The target was the 60S ribosomal protein L26 from Cryptophyceae, a component of the large ribosomal subunit, and the binder was a nanobody.

Target sequence, possibly a single domain: MKFSHQITRSKRKNRKKFSKSSSCERRRKMVSPLSKDLKIKYNVSSVPIRKEDEVQIIRGSFKGKRGKIVQCHRKNFHIFIDKIINAKTSKNSSYVPISPSNVIVTGINLNHDRKIFFSKKMSL

Starting nanobody: QVQLQESGGGLVQAGGSLRLSCAASGSSISDAFPGWYRQAPGKQREFVAISIDDKANYAGSVKGRFTISRDNAKNTVYLQMNSLEPEDTAVYYCNVLEGIDEYWGQGTQVTVSA

Co-folded model of the target and the binder:
């Protein structure tokens, strides 16, 4: 089962029950623009964010810093980036939640799913 | 680790052709994204071509003139360069992306005379 609150995985039933608004908005929010160089290289303007992608923060207190994505929270529309931490407590540091809209992708983790994504996007 | 060796560079007149080769060792390119970059003197390294499975993408300045191909059995990637122009003069680098790791060759000089 793909989703705990949806027992069926039928494409036809999903089209009937859901408008494009909510699901499309969530998918759009978990997408980040590629750097200029990567846009030219892959002929794609943006990519769904994945763990282990390299990003640069373009907005906020950590603007200009780079790091590798260690976790994605799609429900909260947050990503956590290596070395971007709250060091407010002396004992523990926690990762700063960052919005995908505040980063650009500078390095791609090329696993099987990514190969498929780029292969399809480049042919369109 | 993956090691890349470029070859096939040289001097050619405008309108001529060259074929660059990049032999990989240490890992197979069949599951990787091999590509070519170039760097002219005093300029930044720029993208030329990339091979993704059975597809390719090219920089606009070389599209239609350059063709990337690969031979997975020989673990080698090629760049066929046709209709060469003086602006194509640069050191050409082979690049292979495998997972999160990016590998570069030492480069081969291509010089196109007017």
């Amino acid at each position: 089962m793909k989703f705990s609150h949806q027992i069926t995985r039928s494409k036809r039933k999903n089209r009937k029950k859901f408008s494009k608004s909510s699901s499309c908005e969530r998918r759009r929010k978990m997408v980040s623009p590629l750097s200029k160089d990567l846009k030219i290289k892959y002929n794609v303007s943006s990519v769904p964010i994945r763990k282990e992608d390299e990003v640069q923060i373009i907005r906020g207190s950590f603007k200009g810093k780079r790091g590798k994505i260690v976790q994605c929270h799609r429900k909260n529309f947050h990503i956590f980036i290596d070395k971007i931490i709250n060091a407010k407590t002396s004992k523990n540091s926690s990762y700063v939640p960052i919005s995908p809209s505040n980063v650009i992708v500078t390095g791609i983790n090329l696993n099987h799913d990514r190969k498929i994504f780029f292969s399809k996007k480049m042919s369109l | 680790q993956v090691q890349l060796q470029e070859s096939g560079g040289g001097l050619v007149q405008a309108g001529g052709s060259l074929r660059l080769s990049c032999a990989a060792s240490g890992s197979s390119i069949s599951d990787a994204f091999p590509g070519w970059y170039r760097q002219a003197p005093g300029k930044q390294r720029e993208f030329v071509a990339i091979s993704i499975d059975d597809k390719a993408n090219y920089a606009g300045s070389v599209k239609g003139r350059f063709t990337i191909s690969r031979d997975n059995a020989k673990n080698t990637v090629y760049l066929q360069m046709n209709s060469l122009e003086p602006e194509d003069t640069a050191v050409y680098y082979c690049n292979v992306l495998e997972g999160i790791d990016e590998y570069w060759g030492q480069g081969t000089q291509v010089t196109v005379s007017a």

The target site comprised helical residues (I40–Y42, K115, F118, S119, M122, S123), loop residues (N43, I108–N111) and strand residues (E52, E54, K68). Numbering runs sequentially along each chain rather than by an antibody scheme. All structures were computed, so every effect on binding is a prediction, not a measurement.

Round 1 applied F33Q/L97I/E102M to the starting nanobody, the first working design, and the modelled interface deteriorated sharply. F33 in CDR1 had rested against target L110 and K115, L97 in CDR3 had touched target L110, and E102 had grazed target K41. The variant could not be placed reliably, perhaps because glutamine gave up a broad nonpolar face.

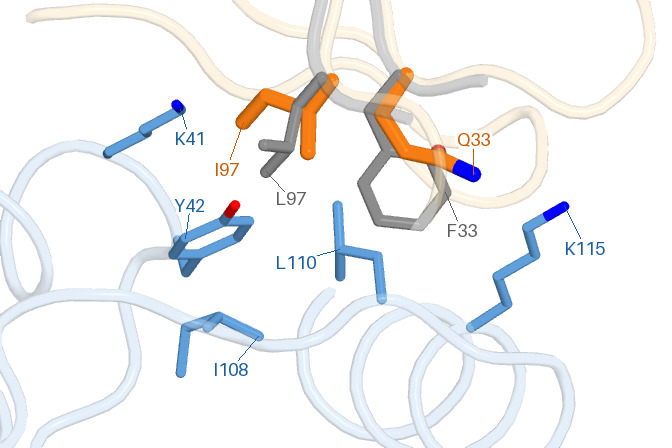
F33Q and L97I near target L110 and K115, with old side chains gray, new ones orange and target residues blue. Dashes in these pictures mark polar contacts in a single prediction; the description keeps to bonds found in a majority of the models.

With I52L/A56P/N95F in round 2, the modelled interface deteriorated severely, leaving no dependable pose. I52 in CDR2 had lain against target Y42 and M122, while A56 and N95 had only brushed target M122 and K41, respectively. Leucine keeps the hydrophobicity, so altered shape or proline's backbone constraint may have mattered.

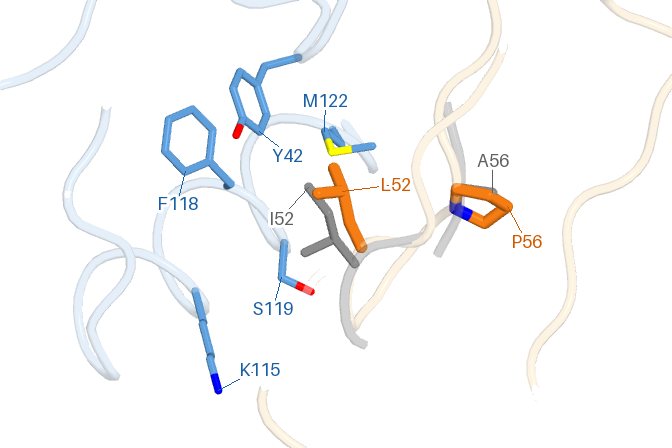
I52L and A56P beside target Y42, F118 and M122.

Round 3 tested L97F/G99F in CDR3 and produced a large deterioration. Both original residues had engaged target L110, G99 through a hydrogen bond between backbones. Two added rings may have crowded this close approach, although the new pose was too uncertain to tell.

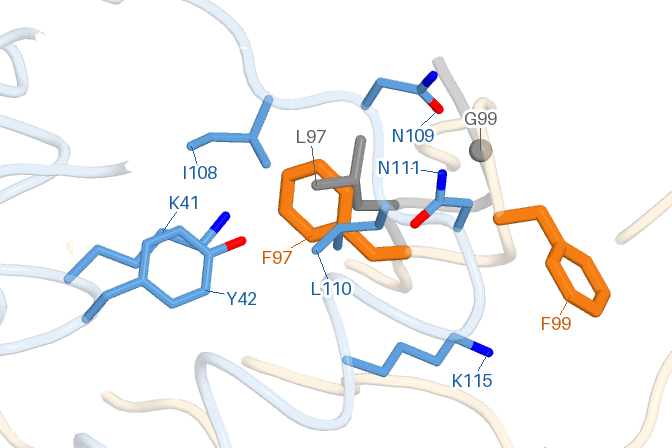
L97F and G99F at the target loop I108–N111.

N57T/L97F/I100A, in round 4, made the modelled interface much worse. N57 in CDR2 had hydrogen-bonded to the backbone of target I40 and K41 and touched target M122, while I100 in CDR3 had met target N109. The shorter threonine might not reach that backbone, but no reliable pose emerged to separate the edits.

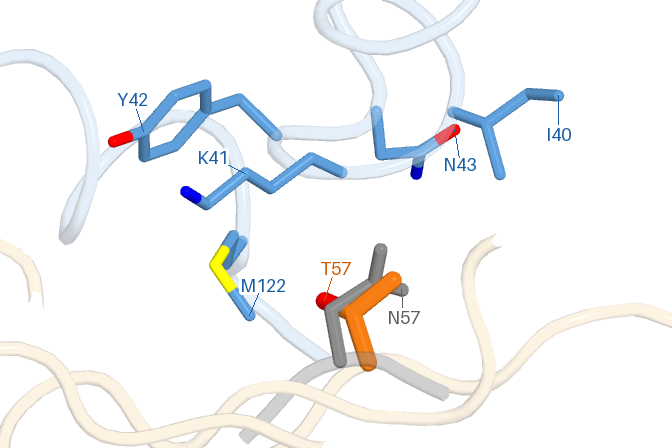
N57T near target I40, K41 and M122.

In round 5, the CDR2 edits I50F/K55L/N57Y caused a steep deterioration. I50 had sat against target K41 and Y42, and K55 against target S123. The variant found no settled position, plausibly because the rings needed more room and the N57 amide was gone.

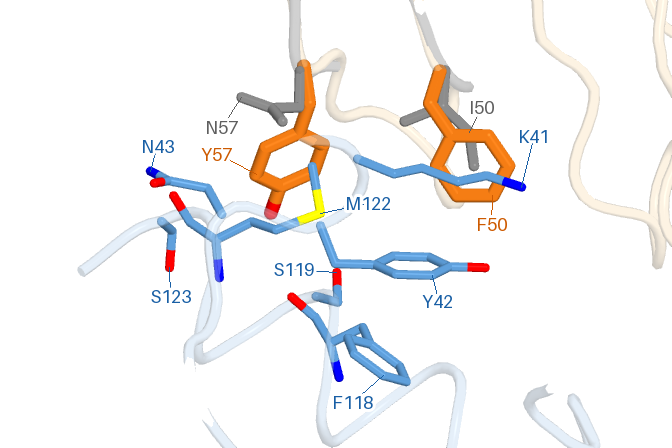
N57Y and I50F beside target K41, Y42 and M122.

Round 6 introduced F33L/I52Q, and the modelled interface deteriorated greatly, with no trustworthy placement. The edits shrank the side chain facing target L110 and K115 and put a polar group against target Y42 and M122. Either could have weakened nonpolar contact.

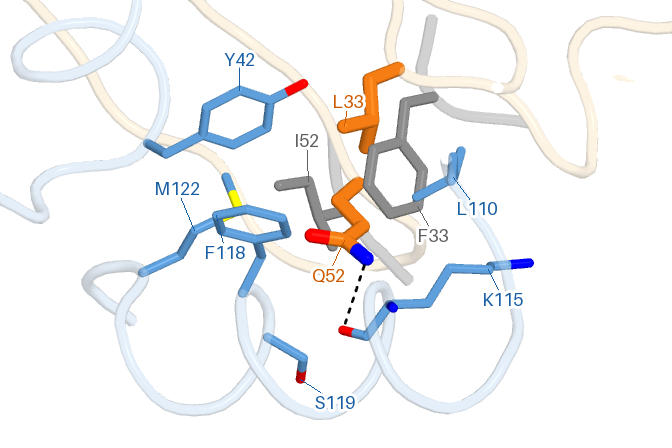
I52Q and F33L among target Y42, L110, K115 and M122.

After G99A/E102S in round 7, the modelled interface deteriorated and the pose was uncertain. E102 had scarcely met target K41, whereas G99 had bonded to the target L110 backbone. Even a methyl group may hinder that geometry, though losing an acid near lysine could also have contributed.

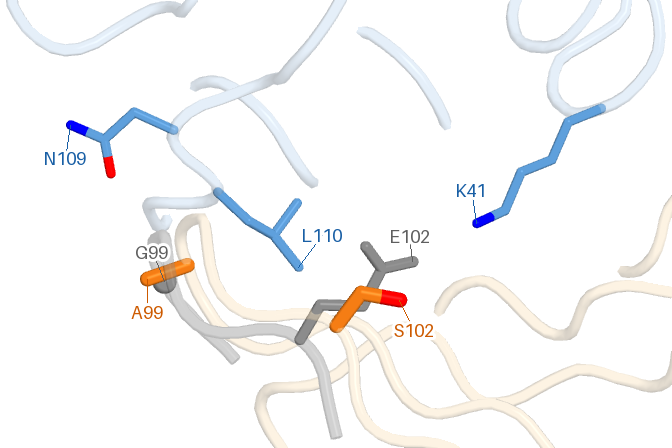
G99A and E102S near target K41, N109 and L110.

Round 8 combined A56G/E98D, which improved the modelled interface and gave a new working design. E98 in CDR3 had made no persistent contact, but D98 formed a salt bridge with target K115, displacing that of binder D31. Position 56 lost its faint touch on target M122. The shorter acid may have presented its charge better, although glycine's flexibility could also have helped.

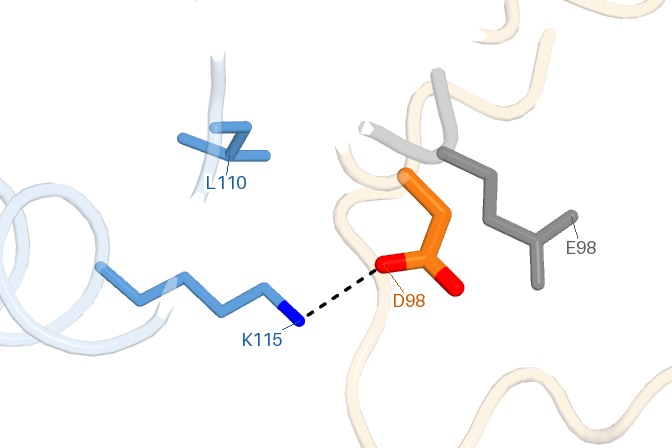
E98D with target L110 and K115.

F33Y/I50P/I52Y followed in round 9, and the modelled interface deteriorated markedly. In the working design, F33 reached target Y42, L110, K115 and F118, while I52 met target Y42, F118, S119 and M122. Such enclosed positions may lack room for tyrosine, and proline could have distorted the backbone at 50, but the variant's pose was unresolved.

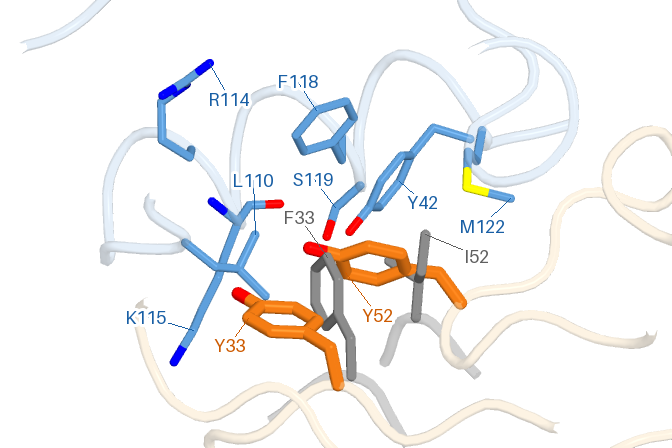
F33Y and I52Y among target Y42, L110, F118 and M122.

Round 10, with I52V/L97Y/G99T, brought a large deterioration and no credible pose. Valine offered less surface to target Y42 and M122, while the other edits added bulk beside target L110. Underfilling one spot and crowding another were both plausible causes.

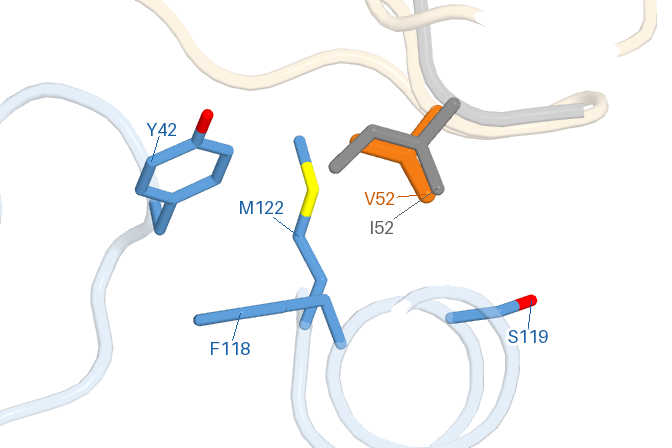
I52V facing target Y42, F118, S119 and M122.

The modelled interface under I50V/N57F/G99D, in round 11, deteriorated heavily. These edits trimmed the side chain against target K41 and Y42, removed the hydrogen-bonding amide at 57, and put a charge where glycine had approached target L110. Without a stable placement, their effects could not be distinguished.

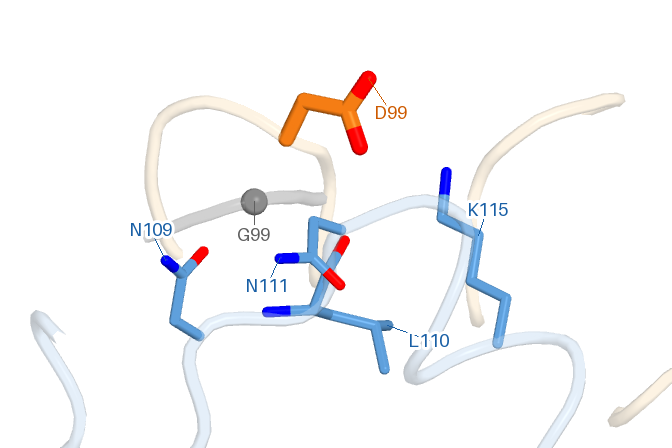
G99D near target N109, L110 and K115.

Round 12 tested S30K/D53Y/I100P; the modelled interface improved, and all three edits entered the working design. In CDR2, the D53 hydrogen bond to target S119 gave way to tyrosine lying against target K115 and S119. P100 kept the contact with target N109, and position 30 in CDR1 had no lasting contact before or after. Added surface or a stiffer CDR3 might have helped, but the contacts did not settle the cause.

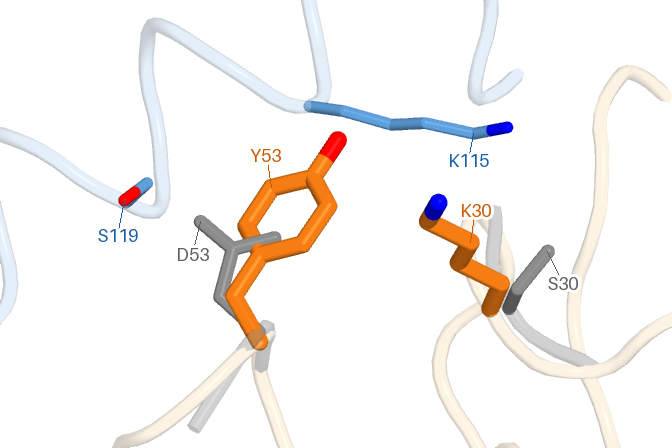
D53Y and S30K with target K115 and S119.

Y53D/L97P/P100R in round 13 improved the modelled interface and became the working design. D53 recovered its hydrogen bond to target S119, and P97 retained contact with target L110. R100 reached beyond target N109 to target K68 and E52, forming a salt bridge with the latter. That bridge, and perhaps proline's rigidity, may have outweighed the like charge of K68. Meanwhile, binder I52 lost contact with target F118 and S119, and N57 lost its bond to target I40.

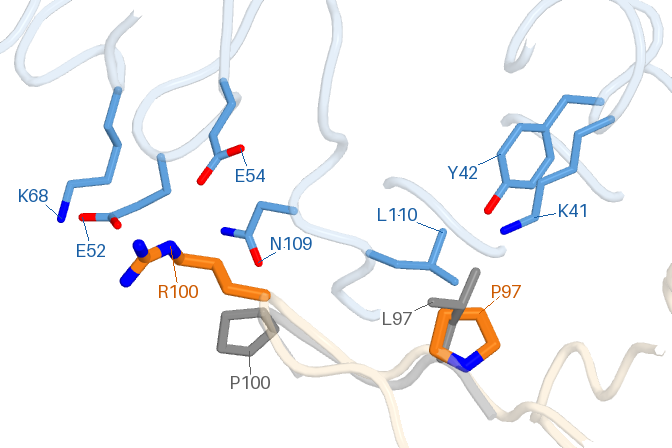
P100R and L97P with target E52, K68, N109 and L110.

Round 14 applied K55D/P97L, and the modelled interface deteriorated drastically, with no reliable pose. K55 had lain along target M122 and hydrogen-bonded to its backbone, a role poorly suited to a short acid. Leucine at 97 had served earlier designs, so K55D was the likelier cause, unless the revised CDR3 depended on proline.

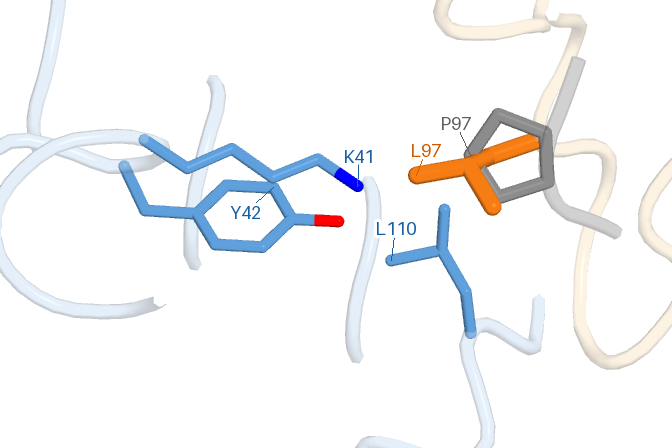
P97L near target K41, Y42 and L110.

With G56N/R100K in round 15, the modelled interface deteriorated. K100 kept the salt bridge to target E52 and added a backbone hydrogen bond with target N109, but no longer touched target K68. N56, like glycine, only skimmed target M122, while I52 regained target S119 and N57 its bond to target I40. The contacts did not explain the decline; arginine's broader head group or glycine's flexibility may have been missed.

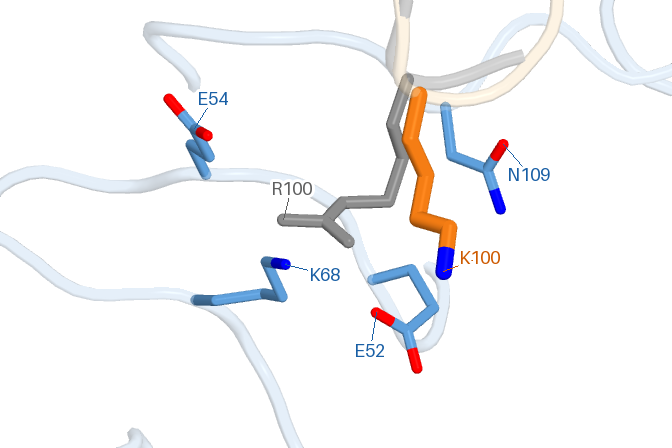
R100K near target E52, K68 and N109.

Round 16 introduced I52M/N57Y/N95Q and led to a large deterioration, leaving the pose undetermined. I52 had contacted target Y42 and M122, N57 had bonded to the backbone of target K41 and Y42, and N95 had grazed target K41. Losing the compact isoleucine or the short amide could have disrupted this patch.

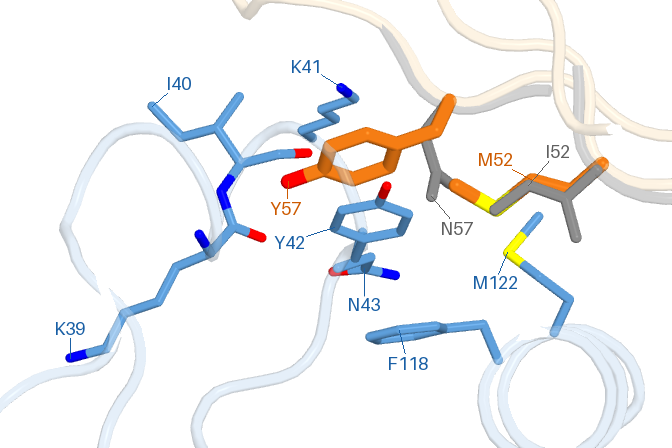
N57Y and I52M beside target K41, Y42 and M122.

The best design came from round 13 and carried S30K/A56G/L97P/E98D/I100R relative to the start. Its modelled interface was greatly improved and confidently predicted.

Final nanobody: QVQLQESGGGLVQAGGSLRLSCAASGSSIKDAFPGWYRQAPGKQREFVAISIDDKGNYAGSVKGRFTISRDNAKNTVYLQMNSLEPEDTAVYYCNVPDGRDEYWGQGTQVTVSA

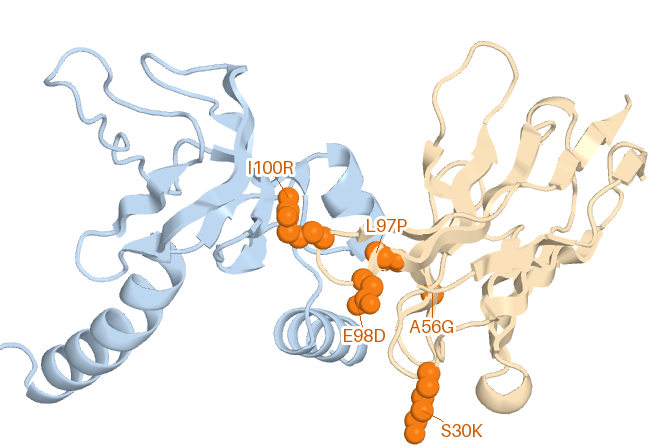
The final complex, with the target pale blue, the binder pale orange and side chains differing from the start as orange spheres.

The predictions favored a closely fitted nonpolar core: binder F33 against target Y42, L110, K115 and F118, with I50 and I52 around target Y42. Framework F47 covered target I40 and K41, and Y37 hydrogen-bonded to K41. The preferred polar partners were asparagine at 57 for the target K41–Y42 backbone, lysine at 55 for the target M122 backbone, and aspartate at 53 for target S119, though tyrosine was tolerated there. In CDR3, the models favored proline at 97 and glycine at 99 against target L110, aspartate at 98 for target K115, and arginine at 100 for target E52. They argued against aromatic rings at 97 and against replacing F33, I50, I52, N57 or G99, even conservatively. Because edits always came in groups, each single-position preference remains an inference.